Mutating a nanobody against Treponema chorismate mutase

The target is chorismate mutase from Treponema: MNGKRLYCIRGAVCCENTKDSIQENVGLLCAKVFRENMISAESLVNIQFTVTPDLDALNPATALRHYDTGVDTSAVPLFCSQEPVVRNMLPKVVRLMVTAYLPEGTAVVPSYLNGAQVLRPDLGRGSSV

The starting nanobody, numbered sequentially along its chain, is: EVQLLESGGGEVQPGGSLRLSCAASGFTLSDYNMHWYRQAPGKQREWVSTISVLGTTKYASSVKGRFTISRDNAKNTLYLQMSSLRAEDTAVYYCAKKRYGYGGSGSSYYWGQGTLVTVKP

A model of the two together, with the target as the first chain:
């Protein structure tokens, strides 16, 4: 790649277990990750999602396919799996990892939204638990 | 600590306008989907409007076209501009934030104390 390297960009969002909530919040998360990292369709390699077991109303990959993020993801491989169930896990969260080619030296910007900030308290200050 | 403080309620004639404010503290308001709810006497609390983390807005059908949700990130304040008010809009109005947390408990809301809007018949 002309001065580009592969990067992995992480994010997460909390939502309710309804089709509308999952659709909207996954779409919002993806749109923010793409905007903050200047992602283009041709730079995307894949997007991997995880869901907690209490979010079964809609597959996040389906949610992304039907949301206009401003980036065409129709040809991008998407994969979704269930998050490991561990004691005291954060409920009602969708996580993602975006793999993309970006200019070498890019400082990638992760996104933790709508309550998912508790997963990465080191990234933001001033939010309540 | 999370705090939400509503203001701007009062008495108004039908067709009138009011602007409600919700001052937020203990969190960055623009990082969360934020909501307005209302509760009329003897009725259940009902959803009115939502503004998303990206600023997109949604409204209950009963208020669409008459109410506008907005926020001022610099002031950490949520607003509800109400116009063309009707008697059925009489209620206590609450701003709300969903709270997701560890420990396996489901989602809950943080609520403000509410502000009363009365539309005189």
């Amino acid at each position: 790649m002309n001065g580009k390297r592969l990067y992995c960009i992480r994010g997460a969002v909390c939502c309710e277990n309804t089709k509308d909530s999952i659709q909207e919040n996954v779409g919002l998360l993806c749109a923010k990750v793409f905007r903050e990292n200047m992602i283009s369709a041709e730079s995307l390699v894949n997007i991997q999602f995880t869901v907690t077991p209490d979010l079964d109303a809609l597959n996040p990959a389906t949610a992304l396919r039907h949301y206009d993020t401003g980036v065409d993801t129709s040809a991008v491989p998407l994969f979704c799996s269930q998050e490991p169930v561990v004691r005291n896990m954060l409920p009602k969260v969708v996580r993602l990892m975006v793999t993309a080619y970006l200019p070498e030296g890019t400082a990638v910007v992760p996104s933790y939204l709508n309550g998912a900030q508790v997963l990465r308290p080191d990234l933001g200050r001033g939010s309540s638990v | 600590e999370v705090q939400l403080l509503e203001s701007g309620g009062g008495e108004v004639q039908p067709g009138g306008s009011l602007r409600l404010s919700c001052a937020a503290s203990g969190f960055t308001l623009s990082d969360y989907n934020m909501h307005w709810y209302r509760q009329a006497p003897g009725k259940q609390r009902e959803w009115v409007s939502t503004i998303s983390v990206l600023g997109t807005t949604k409204y209950a059908s009963s208020v669409k076209g008459r109410f506008t949700i907005s926020r001022d990130n610099a002031k950490n304040t949520l607003y509800l501009q109400m116009s063309s008010l009707r008697a059925e809009d009489t209620a206590v109005y609450y701003c709300a934030k969903k709270r997701y947390g560890y420990g396996g408990s489901g989602s809950s809301y943080y609520w403000g104390q509410g502000t009363l809007v009365t539309v005189k018949p």

All structures and effects described here are computed predictions rather than measurements, and real binding may differ.

The first round makes T56S in the binder's CDR2, where the threonine only grazes target L28. With T56S, the predicted interaction is essentially undisturbed. The serine forms a hydrogen bond to target E24, but that brings no evident benefit, perhaps because water serves both groups about as well. The starting design remains the parent, the best design so far and the one on which each new mutation is made.

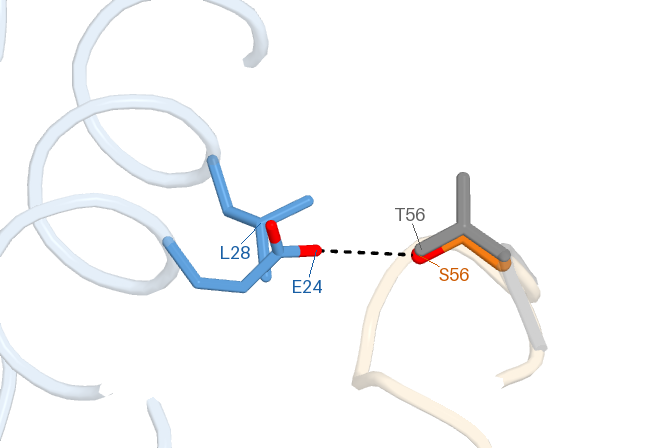
T56S beside target E24 and L28, with the old side chain in gray, the new one in orange and target residues in blue. Only one of the repeated predictions is pictured each time, with dashes for its possible hydrogen bonds; the discussion ignores those that don't recur across predictions.

Next comes Y32L in CDR1, replacing a tyrosine that lies against target N114, G115 and Q117. With Y32L, the modelled complex seems much more loosely bound. The mutant cannot be placed reliably on the target, so there are no new contacts to inspect. I suspect a flat ring fits against this glycine-containing stretch in a way that a branched leucine cannot.

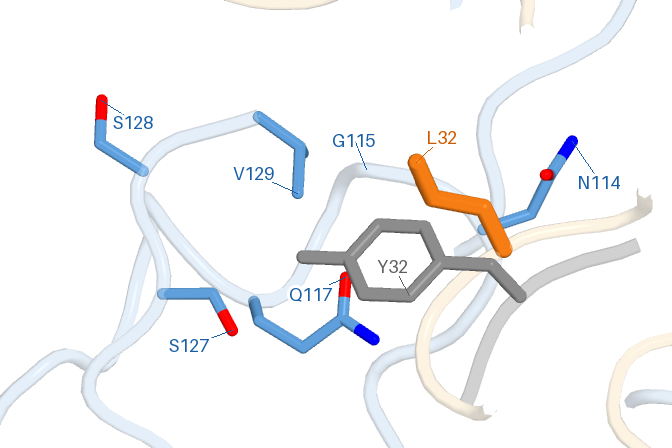
Y32L, with target residues including N114, G115 and Q117.

Y102R changes a CDR3 tyrosine that rests on target M89, L90 and V118. If you make Y102R in this binder, predicted binding goes down. No dependable binding geometry emerges, but all three of the tyrosine's partners are hydrophobic, and a charged group is probably a poor match for them.

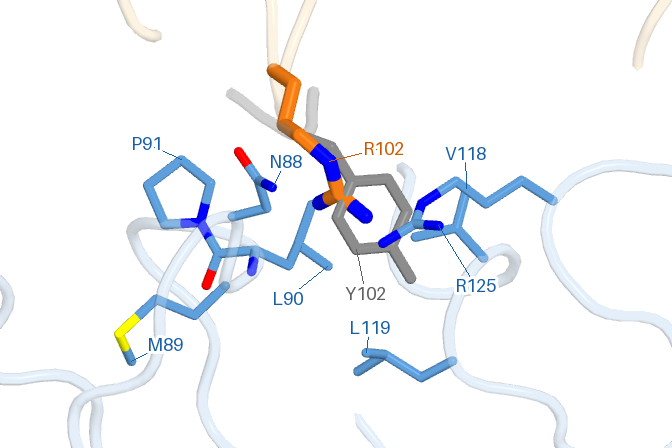
Y102R, with the target's N88 to P91 loop, V118, L119 and R125.

N33L removes a CDR1 asparagine that hydrogen-bonds to target N25 and makes a backbone hydrogen bond with target N114. Here's my read on N33L: probably a loss in predicted affinity. The mutant's position is uncertain. Leucine is close to asparagine in size, but its side chain cannot hydrogen-bond, so the missing polar group is the likely cause.

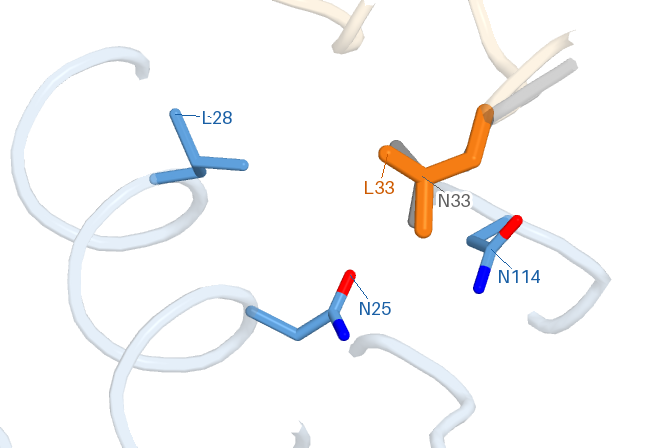
N33L beside target N25, L28 and N114.

K98F/R99V replaces two basic residues in CDR3. Binder K98 lies against target E16 and forms a salt bridge with it, while R99 has no consistent partner on the target. Due to K98F/R99V, the predicted interaction is badly undermined, and the complex is no longer well defined. Lost charge, a bulky ring beside the glutamate or an altered loop shape could each contribute, and the pair does not tell us which.

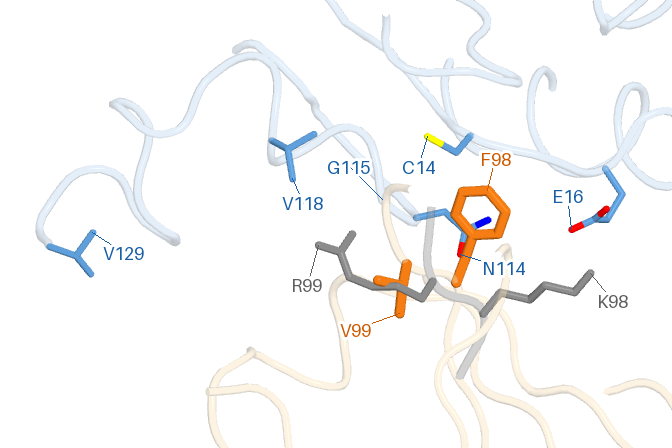
K98F/R99V, with target residues including C14, E16 and N114.

Y100F/Y102S alters two CDR3 tyrosines. Binder Y100 contacts target C14, C15, E16 and N114 and hydrogen-bonds to E16, while Y102 covers the hydrophobic patch around target L90. With both mutations, the computed complex seems far more loosely bound, with no trustworthy arrangement of the chains. One position loses a hydroxyl and the other a whole ring, and I cannot divide the blame between them.

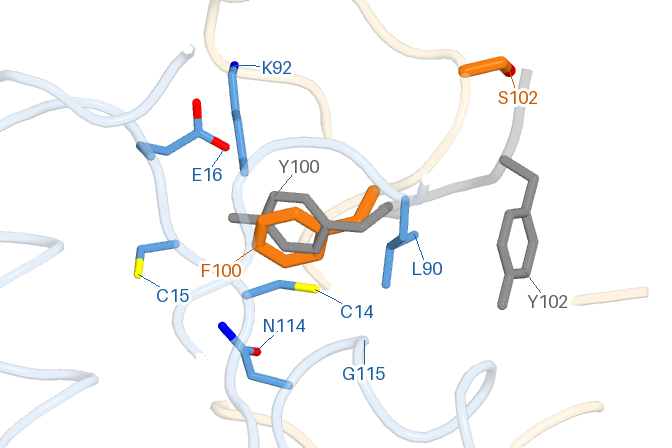
Y100F/Y102S, with target residues including C14, E16, L90 and N114.

N33D/S105G combines a change to the asparagine that bonds with target N25 and N114 and a change to a CDR3 serine with no lasting target contact. If you make this pair, binding is expected to fall sharply, and the structure is too uncertain to interpret. Aspartate keeps the asparagine's shape but trades a hydrogen-bond donor for a negative charge. That could be the trouble, though the glycine may also loosen CDR3.

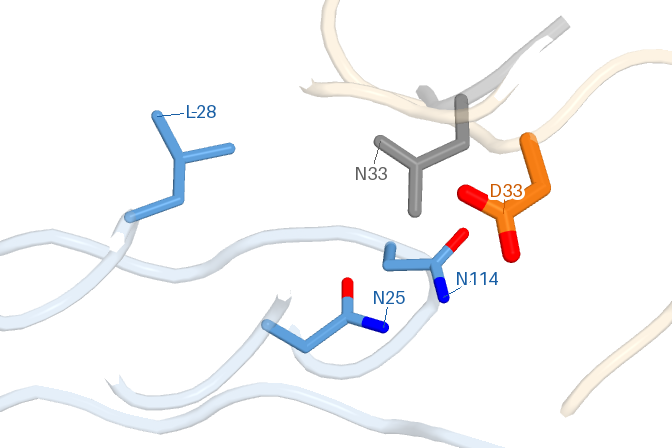
N33D beside target N25, L28 and N114.

Y32L/Y102I puts aliphatic side chains in place of the binder tyrosines that meet the target around G115 and L90, respectively. My read on this pair is a large loss in predicted affinity. The nanobody finds no convincing placement. Since Y32L was already very damaging alone, this says little about isoleucine at 102.

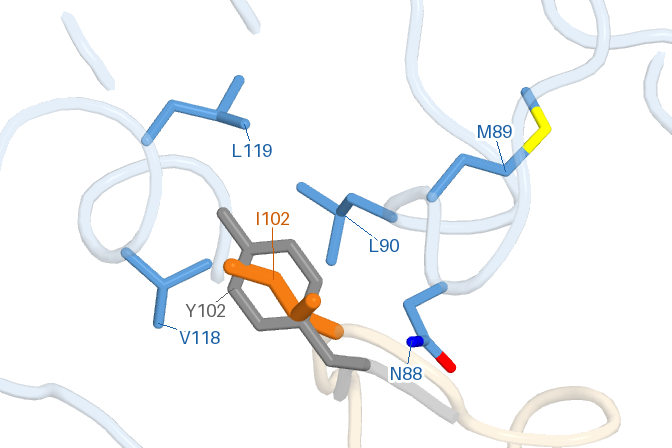
Y102I beside target N88, M89, L90, V118 and L119.

Y32H/V53W puts a smaller, more polar ring where the tyrosine meets target N114, G115 and Q117, and enlarges a CDR2 valine that touches target L28. Due to these mutations, the modelled interaction is severely weakened. Without a reliable structure, I can only suggest that histidine covers too little surface, that tryptophan is too big for the site, or both.

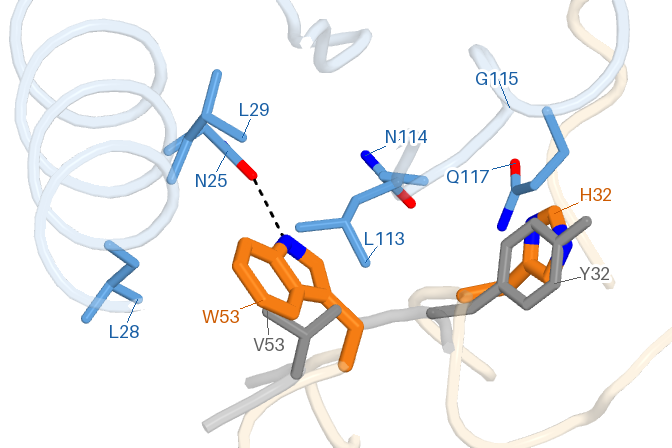
Y32H/V53W, with target residues including L28, L113, N114 and Q117.

Y102V changes only the tyrosine over target M89, L90 and V118. With Y102V, the predicted complex seems much looser, and its geometry is unresolved. Hydrophobicity alone is apparently not enough here. Valine is probably too short to span the patch, which might also explain why the long, flat-ended arginine cost less despite its charge.

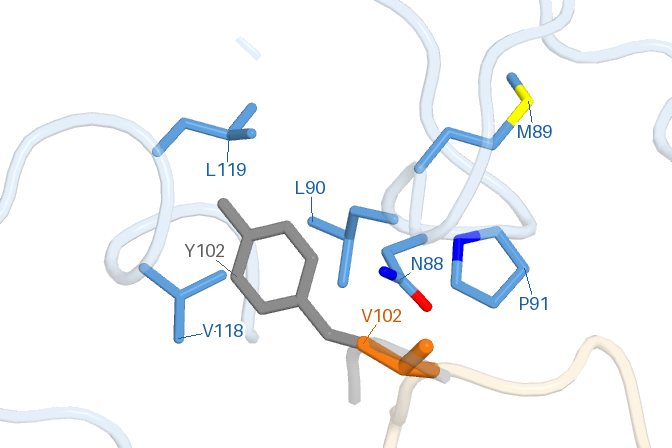
Y102V, with target residues including M89, L90 and V118.

T56F/Y100K replaces the threonine that skims target L28 and the tyrosine that lies along target C14 to E16 and N114. If you make both, computed binding drops steeply, leaving no credible view of the new contacts. A lysine might look attractive near target E16, but it lacks the ring's broad face. The phenylalanine could also crowd the CDR2 side of the interface, so the cause stays open.

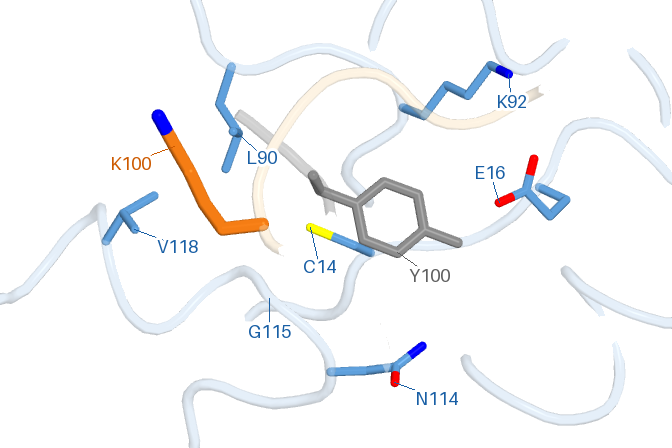
Y100K, with target residues including C14, E16, K92 and N114.

G26N/S107G changes a CDR1 glycine with no regular target contact and a CDR3 serine that brushes target E16 and K92. Here's my read: probably no real difference in predicted affinity. Both new residues remain as peripheral as the old ones. Elsewhere, binder D31 gains a salt bridge to target R125 and binder Y32 loses its contact with target Q117, changes that may cancel or simply matter little. The pair is not kept.

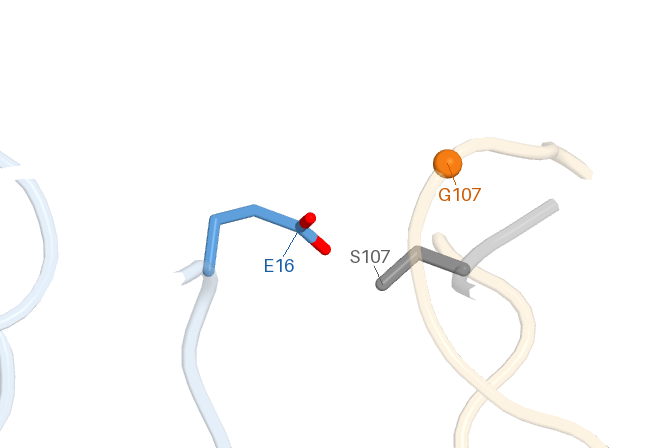
S107G near target E16, with the old binder superimposed on the new pose.

Y102F takes just the hydroxyl off the tyrosine facing target M89, L90 and V118. The modelled interaction is about as strong as before. The phenylalanine sits on target L90, V118 and L119, while binder Y100 gains packing against target G115 and loses it against E16. Taken with the arginine and valine results, this suggests that position 102 needs the aromatic ring and can spare the hydroxyl. The starting design is still the parent.

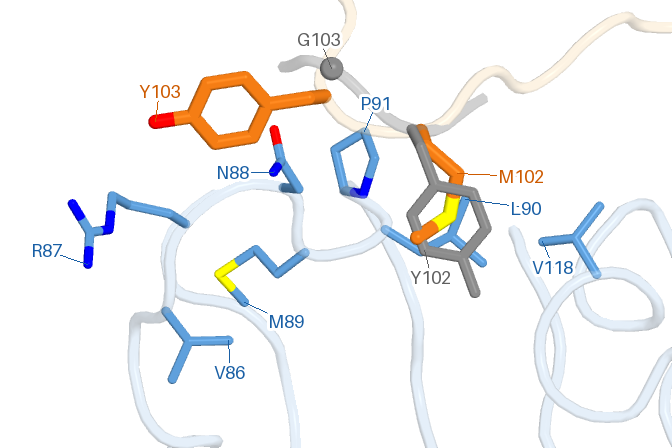
Y102M/G103Y, with the target's V86 to P91 stretch and V118.



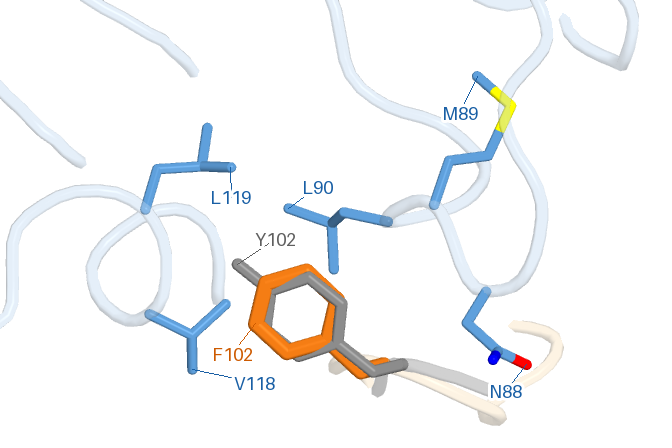
Y102F beside target N88, M89, L90, V118 and L119.

The round immediately before Y102F, also made on the starting design, is Y102M/G103Y. It replaces that same tyrosine and a neighbouring glycine with no stable target contact. With this pair, the predicted complex seems far more loosely bound and cannot be placed with confidence. A ring one position along does not appear to compensate, although losing the glycine may itself distort the loop.

F27H/S52Y changes a CDR1 phenylalanine with no persistent target contact and a CDR2 serine that touches target L28. If you make F27H/S52Y, predicted binding goes up. The new tyrosine lies across E24, N25 and L28 on a target helix, while the histidine stays out of the interface. Binder V53 shifts from target L28 to L113, binder D31 loses its hydrogen bond to target Q117, and binder Y32 comes away from target G115. Wider coverage of the helix is a plausible reason for the gain, though neither mutation is tested alone. The double mutant becomes the parent.

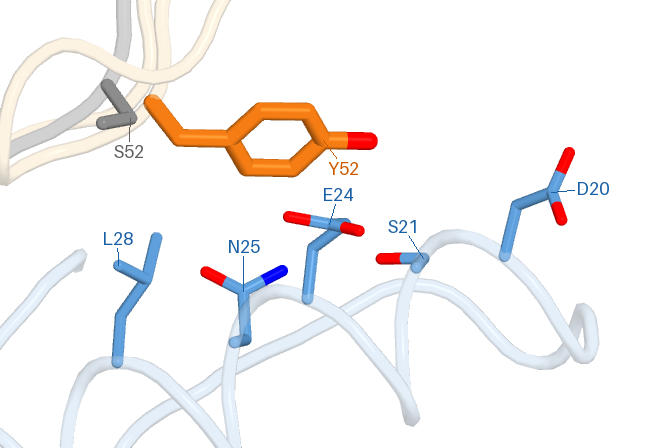
S52Y beside target D20, S21, E24, N25 and L28.

G104I, made on this parent, replaces a CDR3 glycine in glancing contact with target P91. My read on G104I is a probable gain in predicted affinity. The isoleucine also only just reaches P91, so the contacts do not explain the result. A branched residue might stiffen the loop in a useful shape, but that is conjecture. G104I is carried forward.

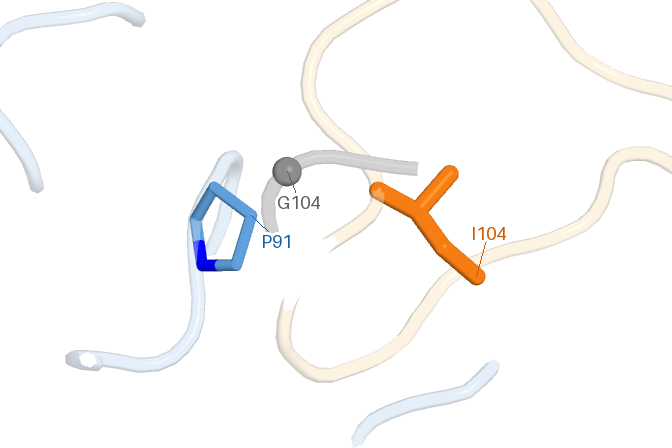
G104I beside target P91.

K98A shortens the CDR3 lysine, which in the current parent still lies against target E16 but no longer shows the salt bridge. Due to K98A, the predicted interaction is reinforced. Alanine keeps a contact with E16, and binder Y109 now meets that glutamate too. Binder Y32 regains target G115 and gives up Q117, while binder V53 moves from target L113 to N114. A small side chain may let its neighbours settle closer. It also suggests that the earlier K98F/R99V result owed more to bulk or to R99V than to losing the lysine's charge. K98A joins the parent.

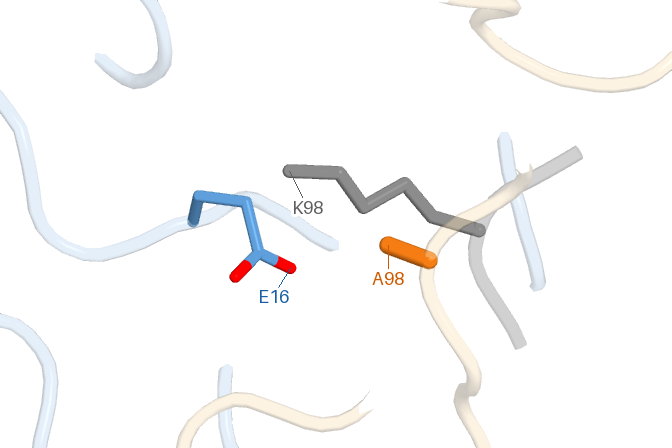
K98A beside target E16.

Y100S cuts back the tyrosine that now contacts target C14, C15, E16, K92 and N114 and hydrogen-bonds to E16. With Y100S, the modelled complex seems far more loosely bound. Serine makes only faint contact with target C14 and G115, and a new contact between binder Y102 and target N88 does not make up for it. The ring probably fills the space between several target loops and holds its hydroxyl within reach of E16, and serine is too short for either job. The mutation is dropped.

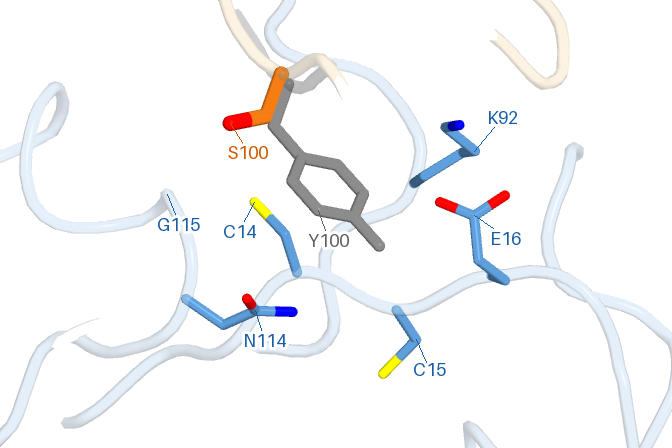
Y100S beside target C14, C15, E16, K92, N114 and G115.

The best design overall carries F27H/S52Y/K98A/G104I. It is predicted to bind far better than the starting nanobody, and its interface is modelled with confidence. Its sequence is: EVQLLESGGGEVQPGGSLRLSCAASGHTLSDYNMHWYRQAPGKQREWVSTIYVLGTTKYASSVKGRFTISRDNAKNTLYLQMSSLRAEDTAVYYCAKARYGYGISGSSYYWGQGTLVTVKP

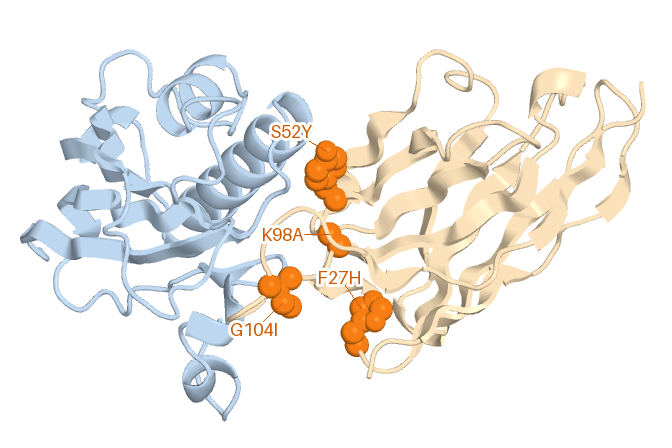
The whole final complex, with the target in pale blue, the binder in pale orange and the side chains that differ from the start as orange spheres.

For this target, the predictions favor a binder built around aromatic side chains. They prefer tyrosine at binder position 100, against target C14 to E16, K92 and N114, and tyrosine at 32, over target N114 and G115. Position 102 takes tyrosine or phenylalanine on the hydrophobic patch around target L90 and V118. A tyrosine at 52, introduced together with H27, covers the target helix at E24, N25 and L28, with binder L54 alongside on target L28 and K32.

Polar contacts surround these rings. Asparagine is favored at binder position 33, where it bonds to target N25 and N114. The best design also has a salt bridge from binder K58 to target E24 and backbone hydrogen bonds from binder D31 and G106 to target N114 and K92, respectively, though no round tests them directly. In CDR3, the predictions prefer a small alanine to lysine at 98 and, for unclear reasons, isoleucine to glycine at 104. They argue against replacing the rings at 32, 100 or 102 with small, aliphatic or charged side chains, and against giving up the amide at 33.